The starting design is a 117-residue nanobody that lays all three of its CDR loops, plus a little framework, against one face of an XRE family transcriptional regulator. Proteins of this family typically bind DNA through a helix-turn-helix, and the sequence used here may be only one domain of the full protein. Every structure below, and every gain, loss or tie, is a computational estimate and not a measurement, so whether any of these designs really binds is unknown.

Target sequence: MNKYVTQLLEAVRKKTGCDTSDAVRWLAEQAGVSERTAWYWKQQEKLRTATEKNLGRIAEKLKR

Starting binder: EVQLVESGGGLVQPGGSLRLSCAASGGTFNIFQMGWFRQAPGKEREFVAAINPSSGRTAYADSVKGRFTISADNSKNTAYLQMNSLKPEDTAVYYCAKFDYDLRVDWGQGTLVTVSS

Predicted structure:
Amino acid sequence: MNKYVTQLLEAVRKKTGCDTSDAVRWLAEQAGVSERTAWYWKQQEKLRTATEKNLGRIAEKLKR
Amino acid sequence: EVQLVESGGGLVQPGGSLRLSCAASGGTFNIFQMGWFRQAPGKEREFVAAINPSSGRTAYADSVKGRFTISADNSKNTAYLQMNSLKPEDTAVYYCAKFDYDLRVDWGQGTLVTVSS
Repeated sequence: MNKYVTQLLEAVRKKTGCDTSDAVRWLAEQAGVSERTAWYWKQQEKLRTATEKNLGRIAEKLKR
Repeated sequence: EVQLVESGGGLVQPGGSLRLSCAASGGTFNIFQMGWFRQAPGKEREFVAAINPSSGRTAYADSVKGRFTISADNSKNTAYLQMNSLKPEDTAVYYCAKFDYDLRVDWGQGTLVTVSS
């Protein structure tokens, strides 16, 4: 499981009270990818650099 | 500017029921999550229930599962909290919350629910 993706999803869930499926759908929408791709990212040990940069941009929304 | 207007609070006997409403207006197109949090005197605000209006999926605090039901009417941008089998421990100010897709939160004014004999 990807630790960064898992931590991001948990932060969304804790902030908003949503379940994991809705957090994944939120992430997919923010990243401009399918839900299937976002679930795939969660399962990967390592992500491509471009994906990591995109996730970093998205994670900034949690700091607000 | 989003405004949240809560209604439906009041005084009720233990075992009774109340239905809270939260109507959102002004810039309501970006709703990711709606829900309720509550704050009892001397305690921190705690999560009660939430709904994703697009998926219809819900989540509840363990203390209210089976007794409270959250729903949404997307045509009215309104969420409802049906509270059944109320207990004195449910006494609190109930705050509606709305989260947008940027995860920014808007809070309602709060509505008092008192459960007492």

Residue numbers simply count along each chain as shown, not by an antibody numbering scheme. In CDR1, binder F32 lies over target V12, T16, C18, D22 and W26, and the side chain of Q33 hydrogen-bonds to the backbone of T16 and G17. In CDR2, A50 sits against G17, S55 hydrogen-bonds to D22, and R57 forms a salt bridge with D19. In CDR3, F99 covers K15 and T16, L103 nestles among K15, W26 and L62, and D102 pairs with K61. So the patch is greasy in the middle, with charges around it.

Step 1 combines four substitutions: F32->K, Y101->R, L103->I and R104->Y. F32 and L103 make the nonpolar contacts just described, Y101 touches W26 and hydrogen-bonds to it through its backbone, and R104 sits near R64, which has the same charge. If the binder is given all four, it will likely bind the target much worse, so the baseline stays. The model gives no pose worth reading for new contacts. One plausible factor is that lysine puts a charge where an aromatic ring covered W26, but the four changes can't be separated.

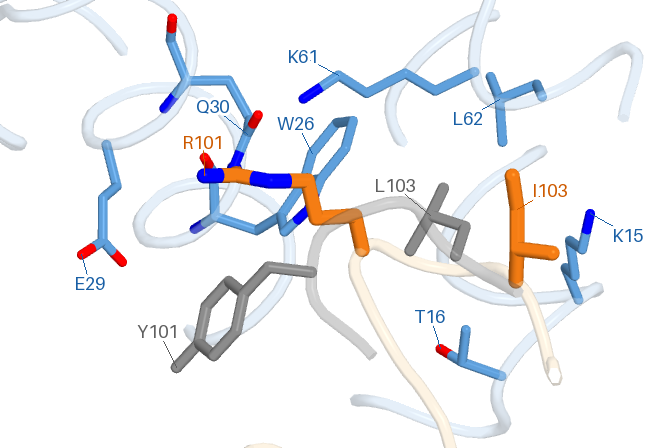
L103->I and Y101->R laid onto the earlier design's pose, near target W26, E29 and L62, with the old side chains gray, the new ones orange and the target's residues blue. Each close-up shows one of several predicted models, with close polar atoms joined by dashes; the text follows the consensus of the predictions, so the two can differ.

Step 2 brings F32->W, S54->G, R57->D and L103->T. F32 and L103 are as before, S54 only grazes R25, and R57 touches D19, S21 and D22 besides its salt bridge with D19. For this four-part variant, the predicted binding affinity declines sharply, and the baseline is kept. The new contacts can't be trusted. R57->D probably hurts, since it sets a negative charge beside D19 and D22, though its share of the loss isn't isolated.

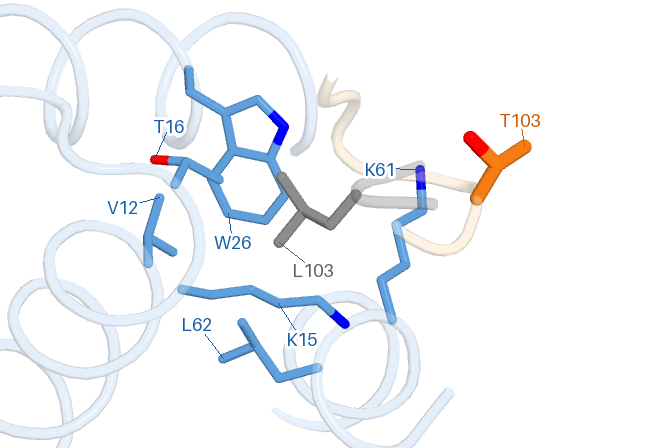
L103->T laid onto the earlier design's pose, with target V12, K15, W26 and L62 among the residues drawn.

Step 3 pairs Q33->T with D102->R. Q33 bonds to the backbone of T16 and G17 and rests on T16 and C18, while D102 holds the salt bridge with K61. The modelled grip of this double variant on the target loosens, a plain loss, and the baseline stands. No dependable pose comes with it. A likely reason is that arginine at 102 faces K61 with like charge instead of opposite charge.

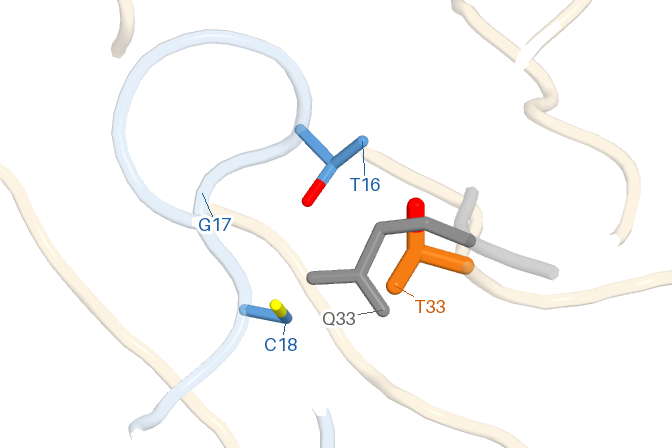
Q33->T beside target T16, G17 and C18.

Step 4 is a single substitution, A50->L, at the small residue resting on G17. With leucine here, the computed affinity of the binder for the target falls a long way, and the baseline doesn't move. The pose is too uncertain to show what leucine touches. It may simply be too bulky for the space this version of the interface leaves.

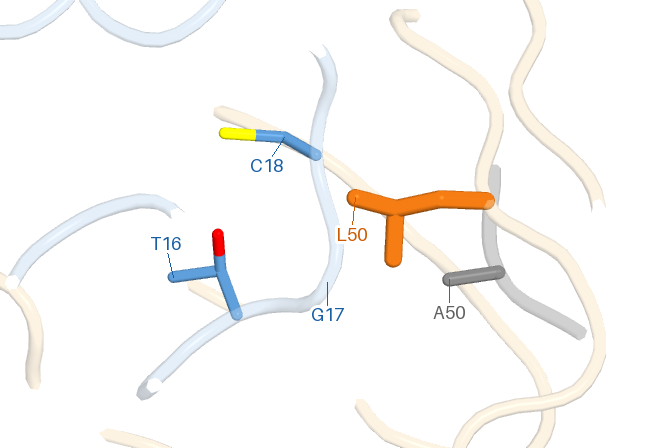
A50->L beside target T16, G17 and C18.

Step 5 is S54->A, at a CDR2 serine that just brushes R25. If the binder is given this alanine, it will likely bind the target no differently, so the baseline stays as it is. A54 makes no lasting contact with the target, which fits: there was little to lose.

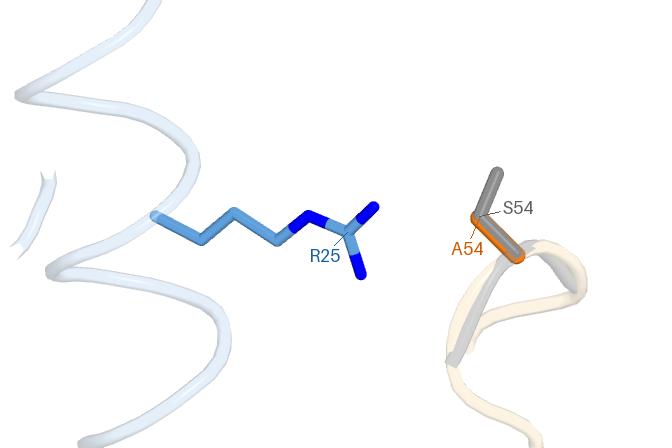
S54->A near target R25.

Step 6 joins A50->L to N52->H. A50 touches G17, and N52 rests on D22. For the pair, the predicted binding affinity declines, plainly but not drastically, and the baseline is retained. The model doesn't settle on a believable interface. Leucine's size is again a reasonable suspect, since it also lost when tried alone.

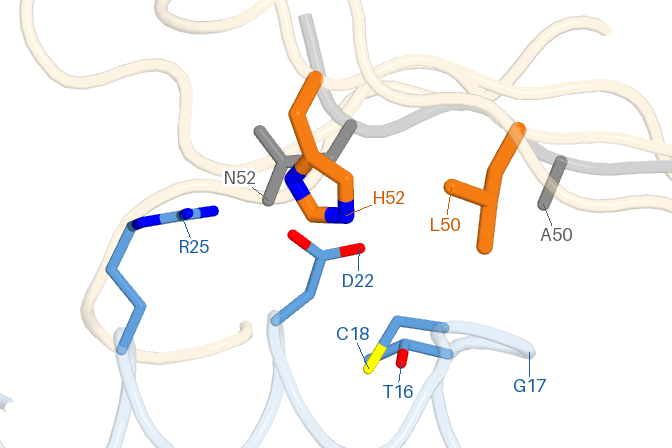
A50->L and N52->H, with target T16, G17, C18, D22 and R25.

Step 7 is F32->W, at the CDR1 ring lying over V12, T16, C18, D22 and W26. The predicted grip of the W32 variant on the target tightens, a plain gain, and it becomes the new baseline. W32 keeps T16, C18, D22 and W26 but gives up V12, which L103 now reaches along with T16. Q33 loses its bond to G17 and its packing, keeping only the bond to T16. Tryptophan's larger aromatic surface probably outweighs that cost.

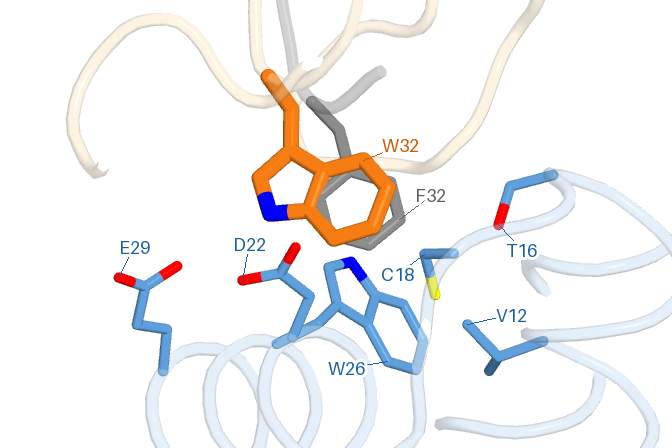
F32->W among target V12, T16, C18, D22, W26 and E29.

Step 8 makes four substitutions on that baseline: W32->V, Q33->Y, N52->R and L103->I. W32 and Q33 have the contacts just given, N52 now only skims D22, and L103 covers V12, T16, W26 and L62 with a backbone hydrogen bond to K15. With all four, the expected affinity of the binder for the target falls heavily, and the baseline holds. No clear interface emerges. Valine has far less surface than tryptophan and no ring, a likely part of the loss.

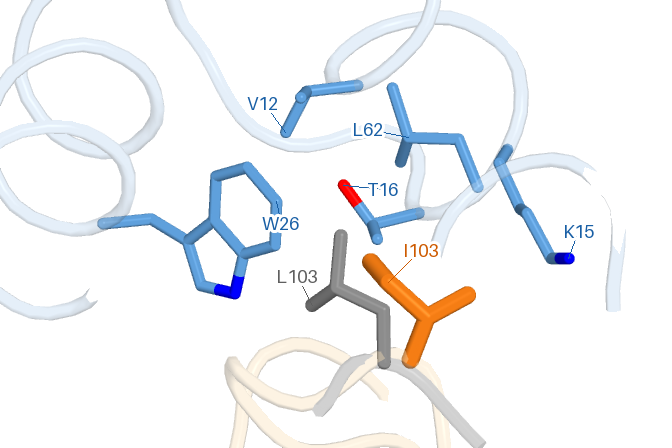
L103->I, with target V12, K15, T16, W26 and L62.

Step 9 changes Q33->A, N52->L, F99->I and D102->Y. Q33 bonds to T16, N52 skims D22, F99 covers K15 and T16, and D102 pairs with K61. If the binder is given this set, it will likely bind the target much worse, so the baseline remains. The contacts are left unresolved. Tyrosine has no negative charge to offer K61, which may contribute.

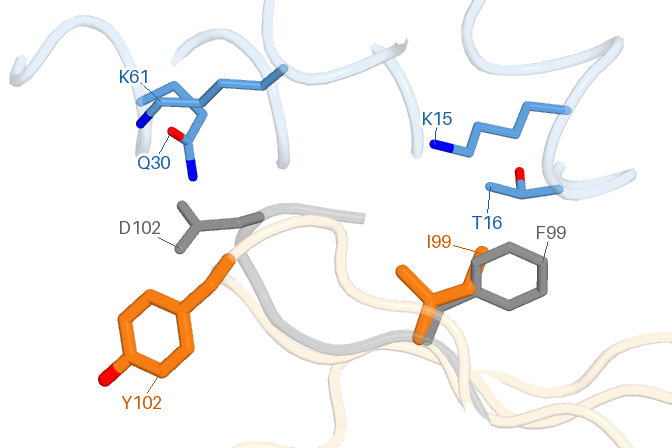
D102->Y and F99->I laid onto the earlier design's pose, near target K15, T16, Q30 and K61.

Step 10 puts F99->L and L103->F together. F99 lies on K15 and T16, and L103 fills the space by V12, T16, W26 and L62. For this variant, the modelled binding affinity declines steeply, and the baseline is unchanged. There is no reliable pose. Both residues stay nonpolar, so shape and size are the likelier problem.

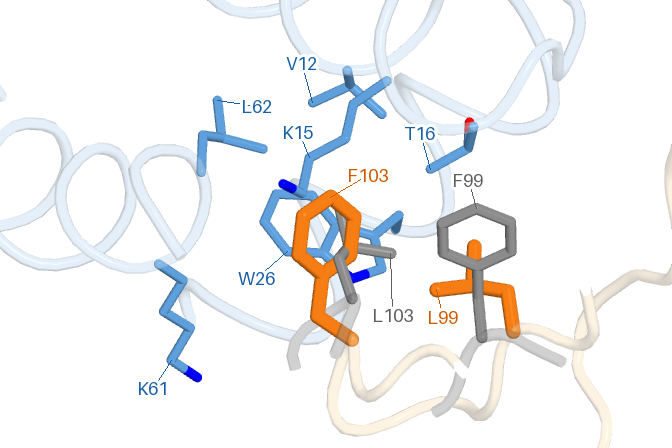
L103->F and F99->L, with target K15, T16, W26 and L62 among the residues drawn.

Step 11 couples N52->D with A59->P. N52 skims D22, and A59 rests on C18. The computed grip of this variant on the target loosens badly, and the baseline stays. The model is unsure of the whole arrangement. Aspartate would put like charge near D22, and proline could stiffen the loop; the two effects can't be told apart.

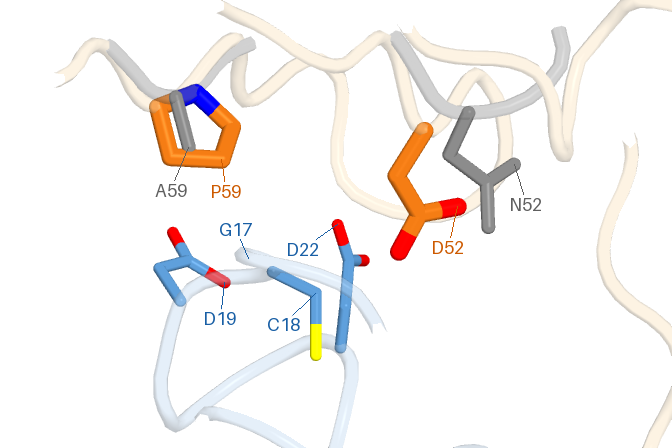
A59->P and N52->D laid onto the earlier design's pose, near target G17, C18, D19 and D22.

Step 12 is A50->L again, now alongside W32, where A50 barely meets T16. With this leucine, the predicted affinity of the binder for the target falls far, and the baseline is kept. This time the contacts can be read: L50 covers T16, G17 and C18, yet Q33 loses its hydrogen bond to T16, and L103 trades T16 for K15. A glutamine left without its polar partner is a plausible cost.

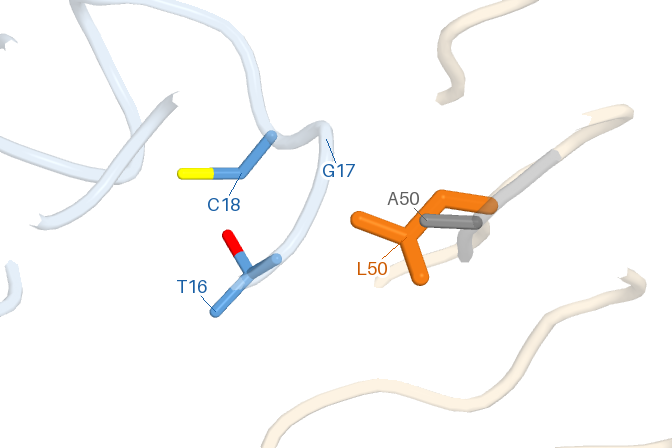
A50->L beside target T16, G17 and C18.

Step 13 has W32->F, N52->Y, S55->Q and F99->M. W32 covers T16, C18, D22 and W26, N52 and S55 have only marginal contact around D22, and F99 lies on K15 and T16. If the binder is given all four, it will likely bind the target much worse, and the baseline survives. No usable contacts come out of the model. Two aromatic surfaces shrink or vanish at once, which may explain part of the drop.

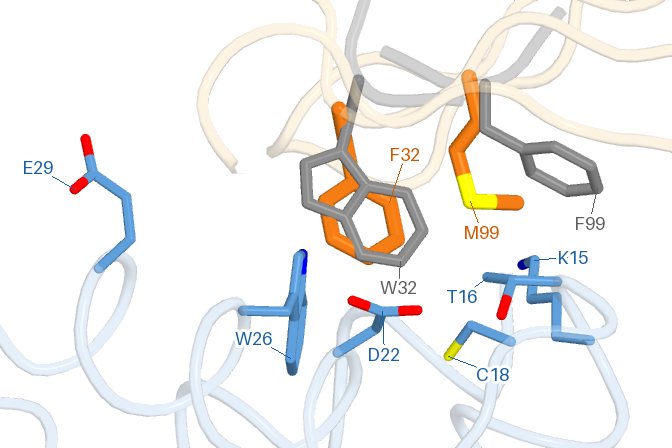
W32->F and F99->M, with target K15, T16, C18, D22 and W26 among the residues drawn.

Step 14 is N52->H alone, at the residue skimming D22. For the H52 variant, the predicted binding affinity holds steady, so the baseline isn't replaced. H52 does hydrogen-bond to D22 and rest against it. The contacts don't explain why this brings no visible gain.

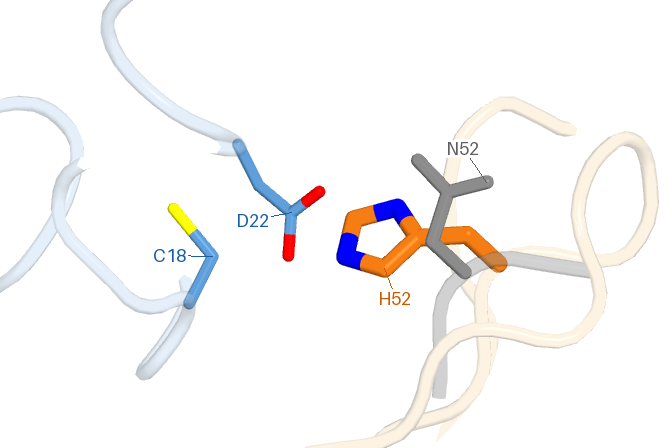
N52->H beside target C18 and D22.

Step 15 takes N52->H together with F29->S, N30->S and Y101->R. F29 and N30 have no steady contact with the target, N52 skims D22, and Y101 bonds through its backbone to W26 and Q30. The modelled grip of this variant on the target tightens, a plain gain, and it becomes the new baseline. R101 keeps the backbone bonds and adds a salt bridge with E29, H52 bonds to D22, and framework F37 now reaches T16. The new charge pair is a likely contributor, as H52 alone changed nothing, but the two serines aren't ruled out.

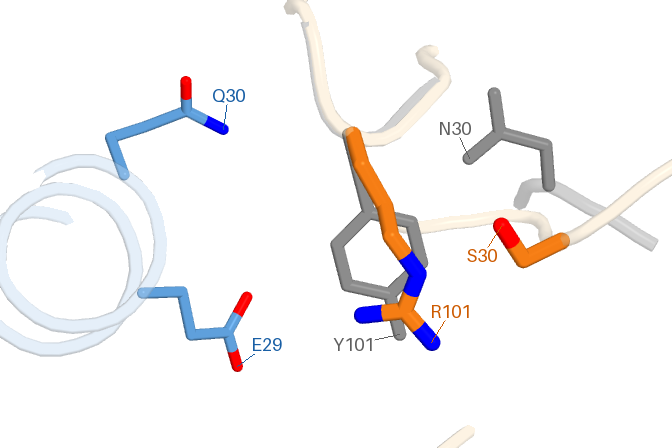
Y101->R and N30->S near target E29 and Q30.

Step 16 combines Q33->V and D102->M. Q33 bonds to the backbone of T16, and D102 pairs with K61. With both, the expected affinity of the binder for the target falls strongly, and the baseline stays put. The pose is not dependable. Methionine cannot replace the salt bridge with K61, a probable reason.

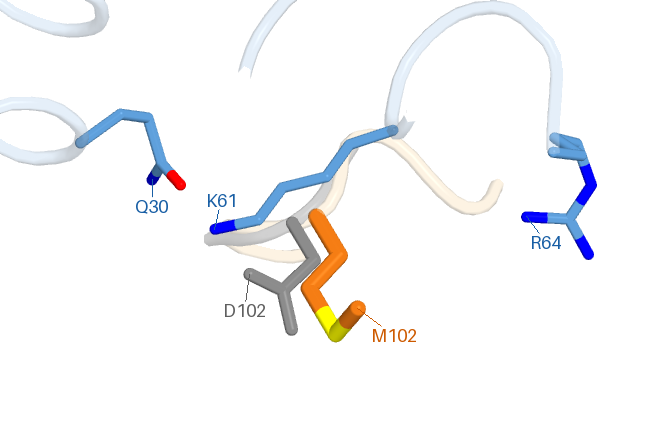
D102->M near target Q30, K61 and R64.

Step 17 has S55->G, F99->E, R101->F and R104->F. S55 grazes R25, F99 covers K15 and T16, R101 holds E29, and R104 lies against R64 despite the like charge. If the binder is given these four, it will likely bind the target much worse, so the baseline is kept. Nothing firm can be said about new contacts. Phenylalanine at 101 cannot pair with E29, which probably costs something.

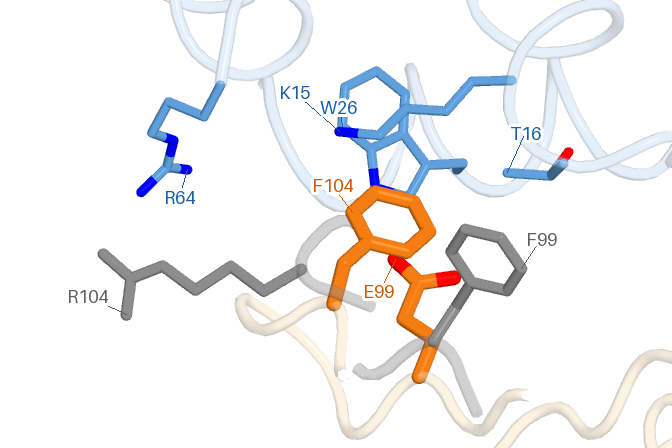
R104->F and F99->E laid onto the earlier design's pose, near target K15, T16, W26 and R64.

Step 18 pairs Q33->A with A50->L. Q33 bonds to the backbone of T16, and A50 barely meets T16. For this double variant, the predicted binding affinity improves, a plain gain, and it becomes the new baseline. L50 covers T16 and C18, A33 has no steady contact, and R57 moves onto R25, losing its salt bridge with D19. With alanine at 33, no polar group is left unpaired there, which may be why leucine is now tolerated. The other changes in the baseline since leucine's solo trials could matter too.

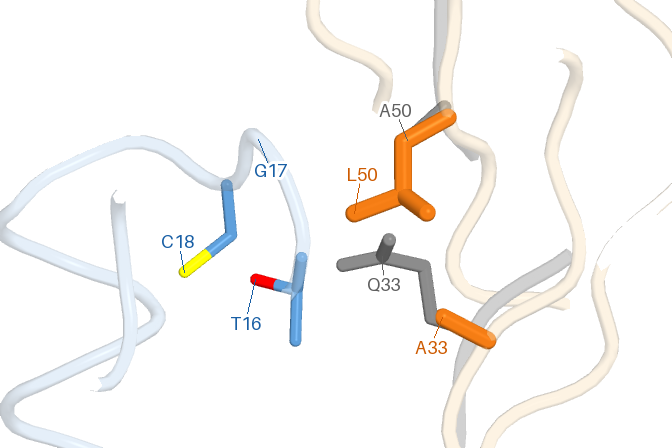
A50->L and Q33->A beside target T16, G17 and C18.

Step 19 has W32->V, H52->N, A59->H and F99->Q. W32 covers T16, C18 and W26, H52 bonds to D22, A59 lightly touches G17, C18 and D19, and F99 lies on K15 and T16. The predicted grip of this variant on the target loosens severely, and the baseline stands. Its contacts remain unclear. Losing two aromatic rings at once is the likeliest reason.

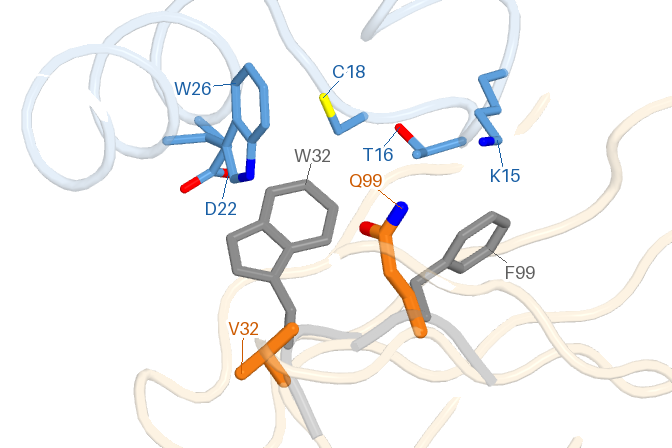
F99->Q and W32->V laid onto the earlier design's pose, near target K15, T16, C18, D22 and W26.

The best design overall is therefore the one from step 18, with F29->S, N30->S, F32->W, Q33->A, A50->L, N52->H and Y101->R relative to the start. It is predicted to bind far better than the starting design.

Final binder: EVQLVESGGGLVQPGGSLRLSCAASGGTSSIWAMGWFRQAPGKEREFVALIHPSSGRTAYADSVKGRFTISADNSKNTAYLQMNSLKPEDTAVYYCAKFDRDLRVDWGQGTLVTVSS

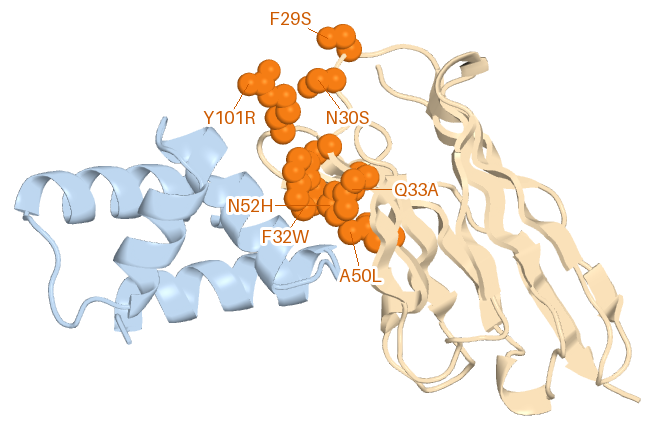
The whole final complex, with the target pale blue, the binder pale orange and the side chains that differ from the start as orange spheres.

What the predictions favor is a greasy center with matched charges around it. Position 32 wants a large aromatic: tryptophan beat phenylalanine on its own, and lysine and valine appeared only in losing sets. Positions 99 and 103 seem best left as phenylalanine and leucine, over K15, T16, V12, W26 and L62. Every replacement there lost, though always in company. Leucine at 50 is favored only with alanine at 33, in the later baseline; alone it lost twice.

Around the edge, D102 suits K61, R101 suits E29, and R57 suits the acidic D19 and D22; in the final model it pairs with D22. Histidine at 52 is at least harmless and can bond to D22. Position 54 tolerates alanine, so it offers little to gain. The things to avoid are like charges facing D22 or K61, shrinking the aromatic residues, and bulk at 50 while glutamine remains at 33. Most of the losses came from combined substitutions, so these cautions are inferences rather than proven single effects.